Biochemist: The target is 5-formyltetrahydrofolate cyclo-ligase from an Acidobacteriota bacterium: MEVTGMVMIESIQEQKRELRRKMRALRAAVPPGERMEAGRGIIDTLLSGRPPIAAPGPGSVVALYVSDGGEPDFIPCLPEFARAGIVCCFPAFREDRMGFYTAAEVSDFALGAYGLYEPTLLSPPIAGTDIDVMLLPGLAFDRAGSRLGRGKGHYDHFLAAIDPPRRPLAIGTCHDFQVVDHVPVNEADVRMDFVLTPSGVLTSVPLP

The starting minibinder is: MDRRELEEFRERNGRRLRENYLQFLAYAKDPRDRRYYFRLYRRFKKAKTYREALEAGEELERIYLAFLAQ

The predicted pose of the binder on its target:
């Protein structure tokens, strides 16, 4: 029996650290054009209503994110959301807390304190219970819906504050190479309902 | 009183309704049916009264059971 597994088995923290390093390196190599193509492909799938997702309709609220580094870029898709009558919101940090704020066009963003674009201070807030669909960034995802984030837990904390039946549909978004066989997770990590990549949709939802 | 009934309804039924919702989105074939179910679930989670939550929840259940029977 291998009772002192610390020497024989890598800790979850160590496994996460190694996977983050690998994924950051691969993501940093993604060309800008590929980021835009990935963003377009993901949004086309979301809005087409192909299984396993339903297209959000007019009046729906969809949370996006401003891409950081090599993440899929959704900003060029904002006009498509507007044409569909969909309200978009984006994260911003105010008083060290992440919240979501409406934004419909490039002029609704300003550079934040950490060098990342965020909705301006004039942007109206959106409550988490009013968000219907949330696209989440991540360094890696697996087919069970596990997500490896940057390690700060902001999305996990935001979603944990919402009663599960009232949460947005949580959709992980990433490039195809970021889907791995296994993401190490702990109990505090929120699972994705679906994962969208440029190639399609993954689900861990059991057959009925 | 109505708010208390609403919260109790959500506590008793919410997890099952959400599980059914995810299965319907994942496996129902007609995109029009999935869009309707998405809107119906949205009504359930945004309900401000017990009656609204009950009506949406019963409809969600009815449609889900029909889907399983296929």
């Amino acid at each position: 029996m291998e009772v002192t597994g610390m020497v024989m088995i890598e800790s979850i923290q160590e496994q996460k650290r190694e996977l983050r390093r690998k994924m950051r390196a691969l993501r940093a190599a993604v060309p800008p054009g590929e980021r835009m193509e990935a963003g377009r492909g993901i949004i086309d799938t979301l809005l087409s209503g192909r299984p396993p997702i339903a297209a959000p309709g007019p009046g729906s609220v969809v949370a996006l994110y401003v891409s950081d580094g090599g993440e899929p870029d959704f900003i060029p898709c904002l006009p498509e959301f507007a044409r569909a009558g969909i309200v978009c919101c984006f994260p911003a940090f105010r008083e060290d807390r992440m919240g979501f704020y409406t934004a419909a066009e490039v002029s609704d963003f300003a550079l934040g304190a950490y060098g990342l674009y965020e909705p301006t201070l004039l942007s109206p807030p959106i409550a988490g219970t009013d968000i219907d669909v949330m696209l989440l960034p991540g360094l890696a995802f697996d087919r069970a819906g596990s997500r490896l984030g940057r390690g700060k837990g902001h999305y996990d904390h935001f979603l944990a504050a919402i009663d599960p039946p009232r949460r947005p549909l949580a959709i992980g978004t990433c490039h195809d190479f970021q889907v791995v066989d296994h993401v190490p997770v702990n109990e505090a990590d929120v699972r994705m309902d679906f994962v969208l990549t440029p190639s399609g949709v993954l689900t861990s939802v059991p057959l009925p | 009183m109505d708010r208390r009934e609403l919260e109790e309804f959500r506590e008793r039924n919410g997890r099952r309704l959400r599980e059914n919702y995810l299965q319907f989105l994942a496996y129902a074939k007609d995109p029009r049916d999935r869009r309707y179910y998405f809107r119906l679930y949205r009504r359930f989670k945004k309900a401000k009264t017990y009656r609204e939550a009950l009506e949406a929840g019963e409809e969600l259940e009815r449609i889900y059971l029909a889907f399983l029977a296929q």

Structural biologist: Every structure and every change in binding described here is a computed prediction, not a measurement.

Biochemist: The binder's Arg42 forms a salt bridge with target Asp132 and a hydrogen bond to the target's Gly59 backbone, while its Phe44 grazes target Pro165. Can I order isoleucine in place of both without worrying about losing binding?

Structural biologist: No, predicted binding drops sharply, and no reliable pose emerges. Losing the arginine's polar contacts may contribute, but the two effects can't be separated.

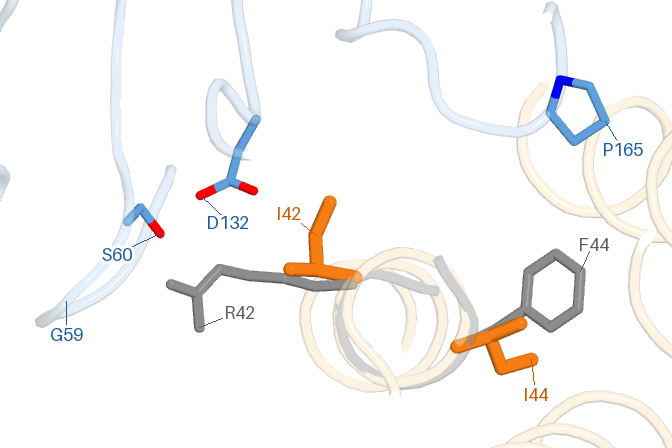
Isoleucines in place of Arg42 and Phe44, with old side chains gray, new ones orange, and target residues, including Asp132 and Pro165, blue. The close-ups each come from a single predicted structure, whose polar contacts are dashed; a bond that most other predictions lack is treated as absent in the text.

Biochemist: Does leucine in place of that salt-bridging Arg42, alone, make a better binder?

Structural biologist: No, a worse one is predicted. Leucine still rests against target Asp132 but offers no salt bridge or hydrogen bond, suggesting that packing alone is insufficient.

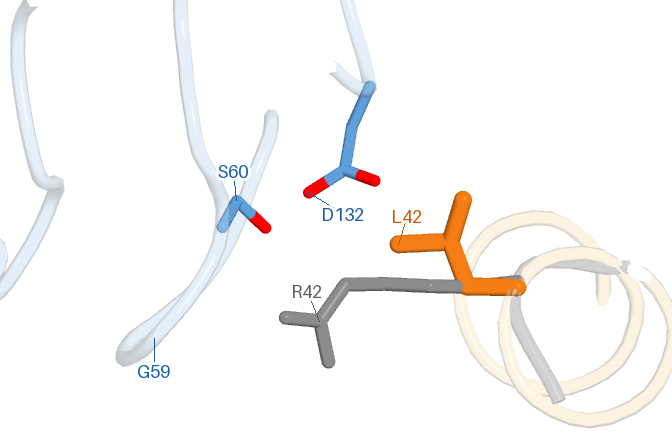
Leucine in place of Arg42, near target Gly59 and Asp132.

Biochemist: The binder's Arg10 lies against the similarly charged target Arg166, and its Leu25 against target Leu169 and Phe194. Would lysine in place of Arg10 with glutamate in place of Leu25 be preferred?

Structural biologist: No, the working design is predicted to bind far better. The variant's placement is uncertain, plausibly because a carboxylate is costly to bury against hydrophobic residues, though lysine may contribute.

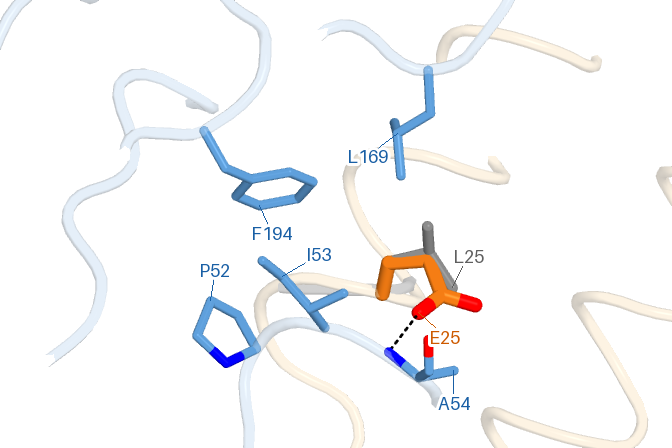
Glutamate in place of Leu25, near target Leu169 and Phe194.

Biochemist: The binder's Arg18 pairs with target Asp193 and hydrogen-bonds to the target backbone at Arg167 and Pro168; its Ala26 touches target Val205. True or false: isoleucine in place of Arg18 with valine in place of Ala26 would outperform the working design.

Structural biologist: False, it is expected to underperform badly, with no dependable pose. Lost polar contacts at 18 or crowding at 26 could be responsible.

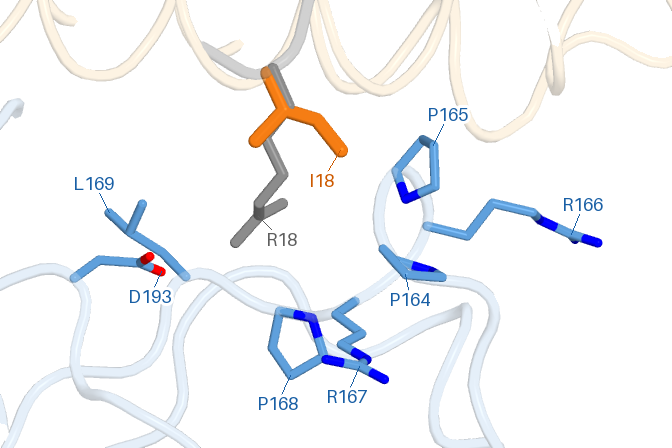
Isoleucine in place of Arg18, overlaid on the earlier pose near target Pro168 and Asp193.

Biochemist: Is glutamine in place of Arg10, by target Arg166, with arginine in place of Ala26, on target Val205, deleterious?

Structural biologist: Yes, severely so in the prediction. Glutamine only brushes target Arg166. The new arginine reaches target Pro52, Phe194, Val205 and the Asp193 backbone, but binder Leu22 and Gln23 lose hold of Val205. Its bulk may displace those neighbours.

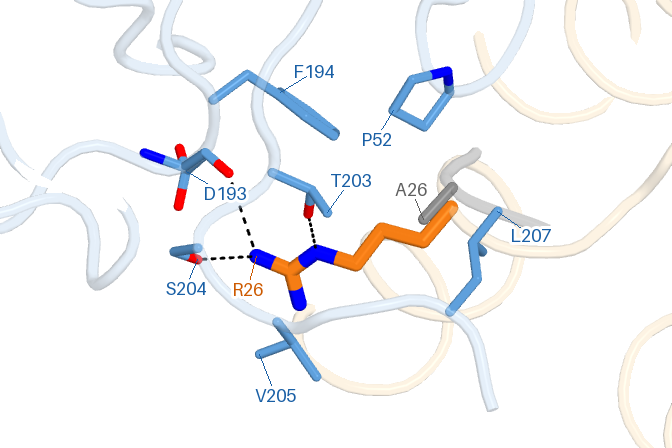
Arginine in place of Ala26, near target Pro52, Phe194 and Val205.

Biochemist: Can I safely order isoleucine in place of Tyr21, which leans on target Leu169, with proline in place of Ala26, on target Val205?

Structural biologist: No, computed binding falls steeply, leaving no trustworthy pose. Proline lacks the backbone hydrogen that helices rely on and may distort the first helix, although losing the tyrosine could also matter.

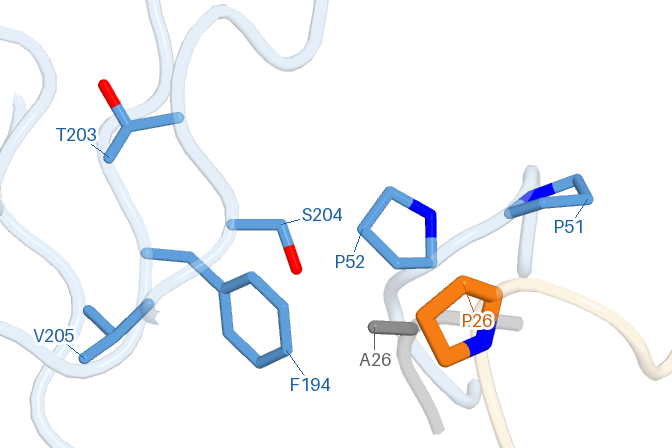
Proline in place of Ala26, near target Phe194 and Val205.

Biochemist: Does lysine in place of Arg42, the partner of target Gly59 and Asp132, make a better binder?

Structural biologist: No, predicted binding is about the same, so arginine stays. Lysine reproduces its contacts, though binder Lys45 loses its salt bridge to Asp132. Compared with leucine, this suggests that positive charge matters here.

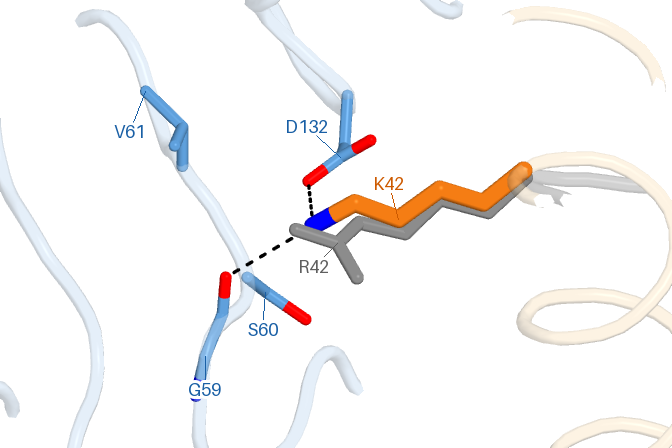
Lysine in place of Arg42, near target Gly59 and Asp132.

Biochemist: Binder Tyr27 lies along target Val205 through Pro208, hydrogen-bonding to the backbone. Binder Lys45 engages target Ile131, Asp132 and Arg166. Would methionine in place of Tyr27 with tyrosine in place of Lys45 be preferred?

Structural biologist: No, the prediction strongly favors the working design. The variant has no convincing pose, perhaps because it gives up both a broad aromatic contact and a salt bridge.

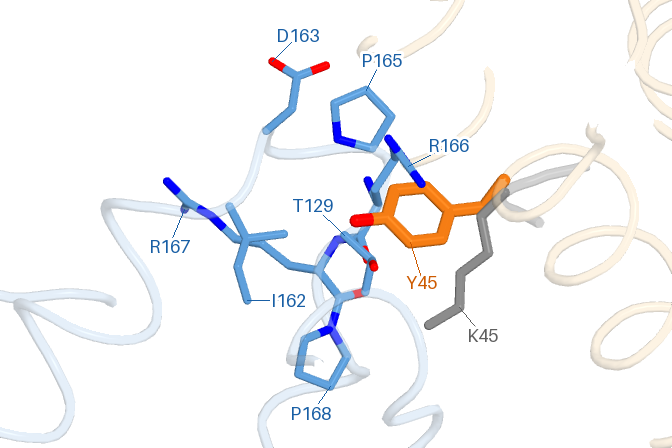
Tyrosine in place of Lys45, overlaid on the earlier pose near target Pro165 and Arg166.

Biochemist: Binder Gln23 touches target Val205, Pro206 and Pro208; binder Arg34 hydrogen-bonds to the target backbone at Gly49 and Ile53. True or false: isoleucine in place of Gln23 with glutamate in place of Arg34 would outperform the working design.

Structural biologist: False, it is predicted to underperform. Isoleucine makes no lasting contact, while glutamate bonds to the target backbone at Ile53 and Ala54, abandoning Gly49. Either loss might explain it.

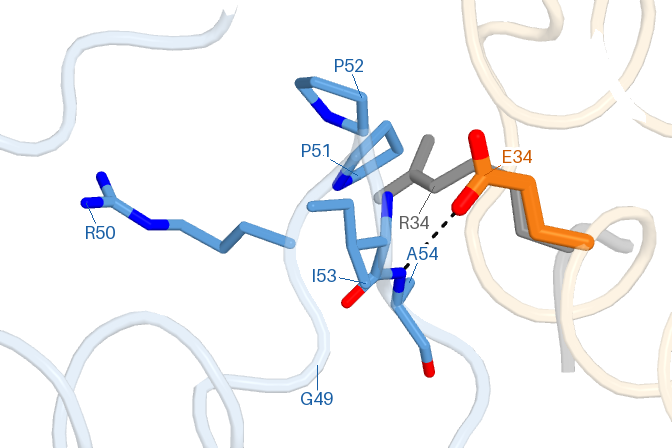
Glutamate in place of Arg34, near target Gly49, Ile53 and Ala54.

Biochemist: Binder Leu22 sits against target Asp193, Phe194 and Val205. Is isoleucine there, with lysine in place of the salt-bridging Arg18, deleterious?

Structural biologist: Yes, modelled binding weakens. Isoleucine keeps the same partners. Lysine bonds to the target backbone at Pro164 and Arg167 but lacks the Asp193 salt bridge, a possible cause.

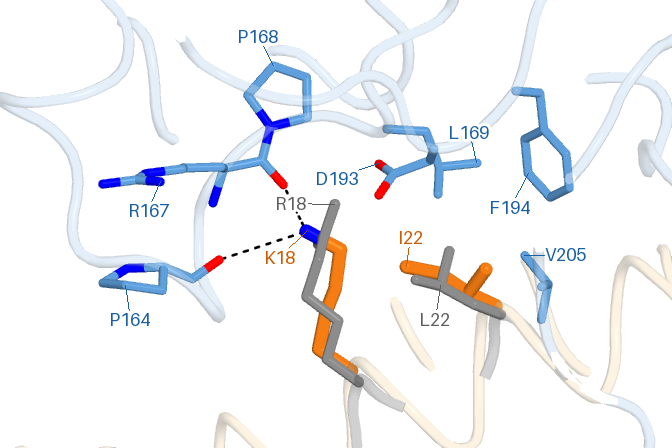
Lysine in place of Arg18 and isoleucine in place of Leu22, near target Asp193 and Phe194.

Biochemist: Can I order just glutamate in place of Ala26, on target Val205, without risking binding?

Structural biologist: No, a large drop is predicted. The binder sits differently, and glutamate finds no consistent partner. A larger, charged side chain probably fits this hydrophobic spot poorly.

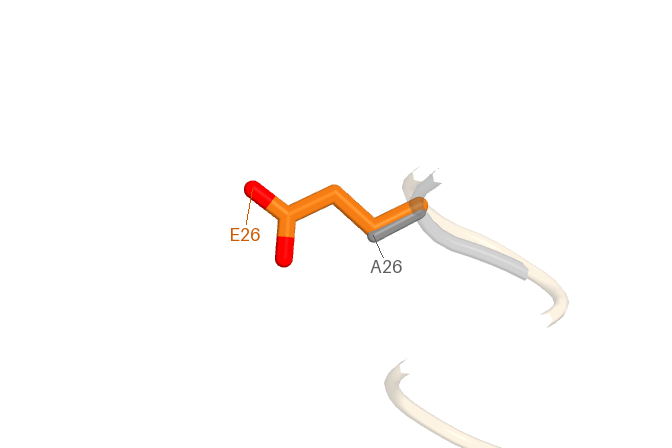
Glutamate in place of Ala26, with the old binder overlaid on the variant's pose.

Biochemist: Does threonine in place of Gln23, on target Val205, Pro206 and Pro208, with lysine in place of Arg42, on target Asp132, make a better binder?

Structural biologist: No, a worse one is expected. Threonine retains only Pro208, and lysine bonds to target Ser60 and touches Asp132 without a salt bridge. Since lysine alone is neutral, threonine's shorter reach is the likelier cause.

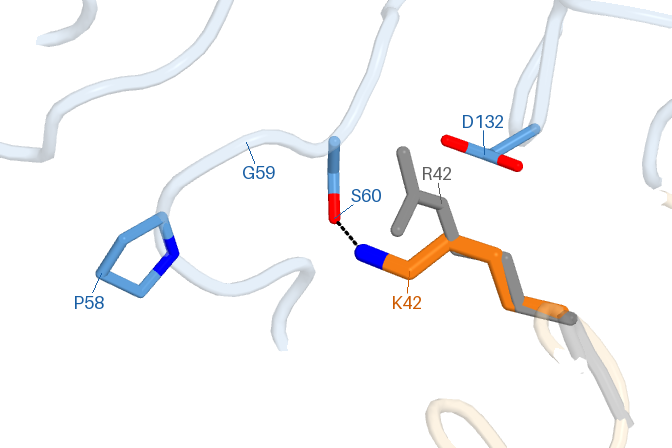
Lysine in place of Arg42, near target Ser60 and Asp132.

Biochemist: Binder Arg18 and Lys45 pair with target Asp193 and Asp132, respectively. Would glutamate in place of Arg18 with valine in place of Lys45 be preferred?

Structural biologist: No, the working design is computed to bind much better. The pose changes, with glutamate against target Pro58 and valine just skimming it. Removing positive charges that face aspartates probably undoes the original arrangement.

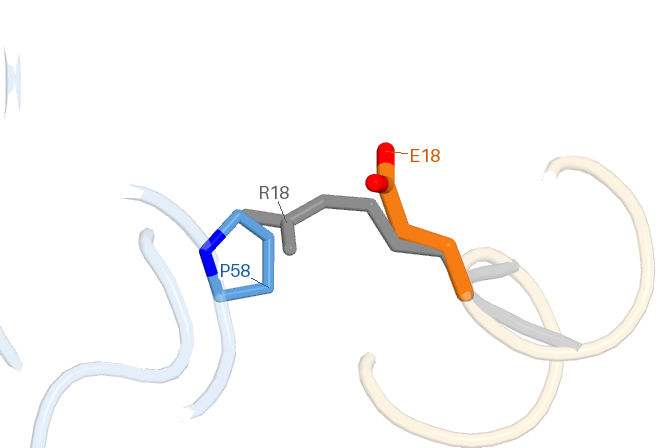
Glutamate in place of Arg18, near target Pro58, with the old binder overlaid on the variant's pose.

Biochemist: True or false: valine in place of Leu22, which contacts target Asp193, Phe194 and Val205, would outperform the working design.

Structural biologist: True, it is predicted to bind better, and Val22 joins the working design. Valine keeps Asp193 and Phe194, and binder Ala26 now reaches Phe194 too. The smaller residue may let the helix settle closer, but some backbone hydrogen bonds disappear, so the contacts don't fully explain the gain.

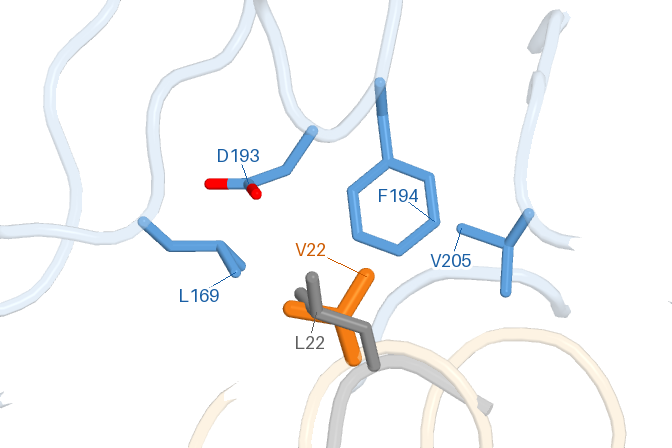
Valine in place of Leu22, near target Asp193, Phe194 and Val205.

Biochemist: Binder Arg10 still faces target Arg166, and binder Arg18 now engages target Pro164, Pro168 and Asp193. Is tyrosine in place of both deleterious?

Structural biologist: No, it is predicted to be advantageous, and both are carried forward. Tyr10 lies on target Pro165 and Arg166, and binder Glu7 gains a salt bridge to Arg166. Tyr18 covers target Pro164 and hydrogen-bonds to Asp193 and the Pro168 backbone. Relieved repulsion and ring packing may both help, but neither substitution is tested alone.

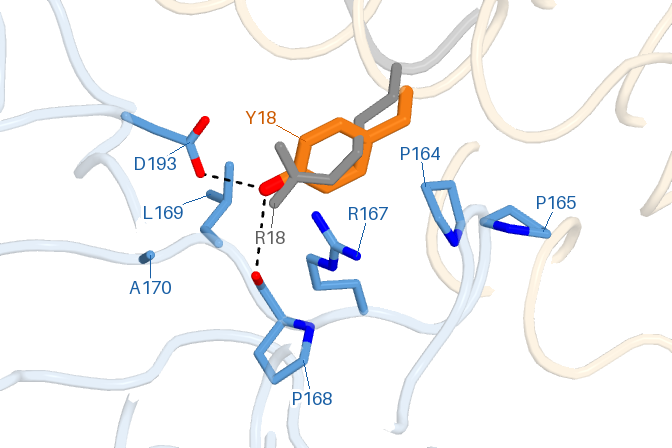
Tyrosine in place of Arg18, near target Pro164, Pro168 and Asp193.

Biochemist: Can I order tryptophan in place of Tyr10, on target Pro165 and Arg166, without losing binding?

Structural biologist: No, binding is expected to drop. Tryptophan touches the same residues, but binder Glu7 loses its salt bridge and binder Lys45 leaves Pro165. The larger ring may disturb its neighbours.

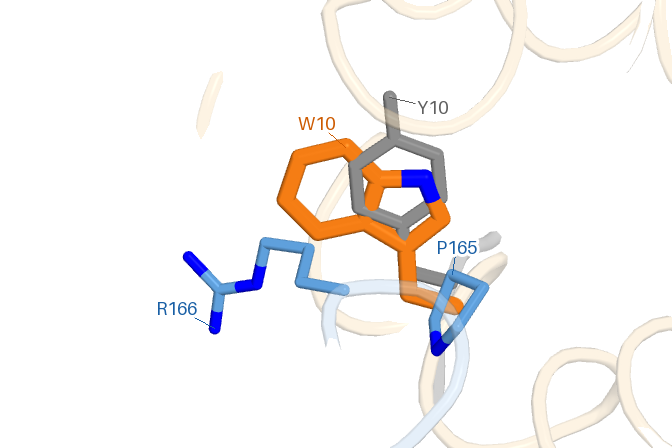
Tryptophan in place of Tyr10, near target Pro165 and Arg166.

Biochemist: Does isoleucine in place of Ala26, on target Phe194 and Val205, with tyrosine in place of Phe44, on target Pro165, make a better binder?

Structural biologist: No, a worse one is predicted. Both keep their partners and isoleucine adds target Thr203, but binder Tyr21 loses target Leu169 and binder Val22 loses Phe194. Bulk at 26 may wedge the helix away, though the tyrosine could contribute.

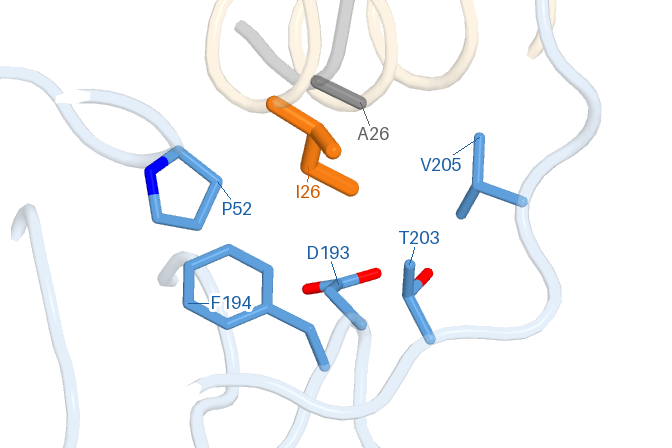
Isoleucine in place of Ala26, near target Phe194, Thr203 and Val205.

Biochemist: Which design comes out best?

Structural biologist: The best predicted binder has tyrosine in place of Arg10 and Arg18, and valine in place of Leu22: MDRRELEEFYERNGRRLYENYVQFLAYAKDPRDRRYYFRLYRRFKKAKTYREALEAGEELERIYLAFLAQ

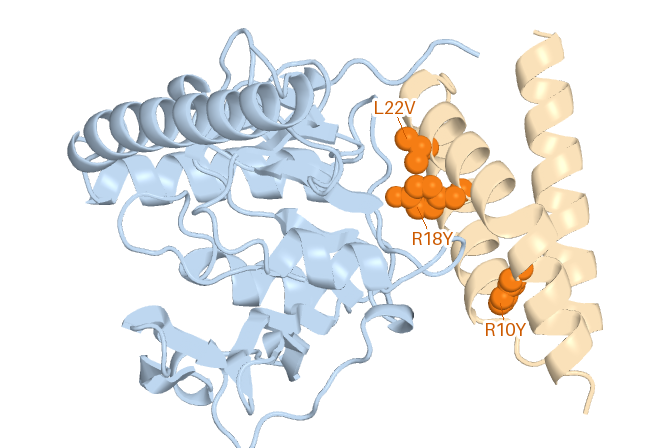
The final complex, with the target pale blue, the binder pale orange and the substituted side chains as orange spheres.

Biochemist: What does this target want from a binder?

Structural biologist: On the binder's first helix, the predictions favor tyrosines at 10 and 18, taken together, against the target loop from Pro164 to Pro168. The target's hydrophobic Leu169, Phe194 and Val205 suit compact valine at 22 and alanine at 26, alongside binder Tyr21 and Leu25. Binder Gln23 and Tyr27 hold the target's tail through packing and backbone hydrogen bonds.

On the second helix, they favor positive charge at 42, and probably 45, facing target Asp132, with binder Arg34 bonding to the target backbone. Support for 21, 23, 25, 27, 34 and 45 rests on contacts and paired substitutions, so it is less certain.

The predictions argue against leucine at 42, tryptophan at 10 and glutamate at 26, and probably against glutamate at 18 or 25. Every variant that replaces Ala26 is predicted to bind worse, even when the new side chain touches more of the target.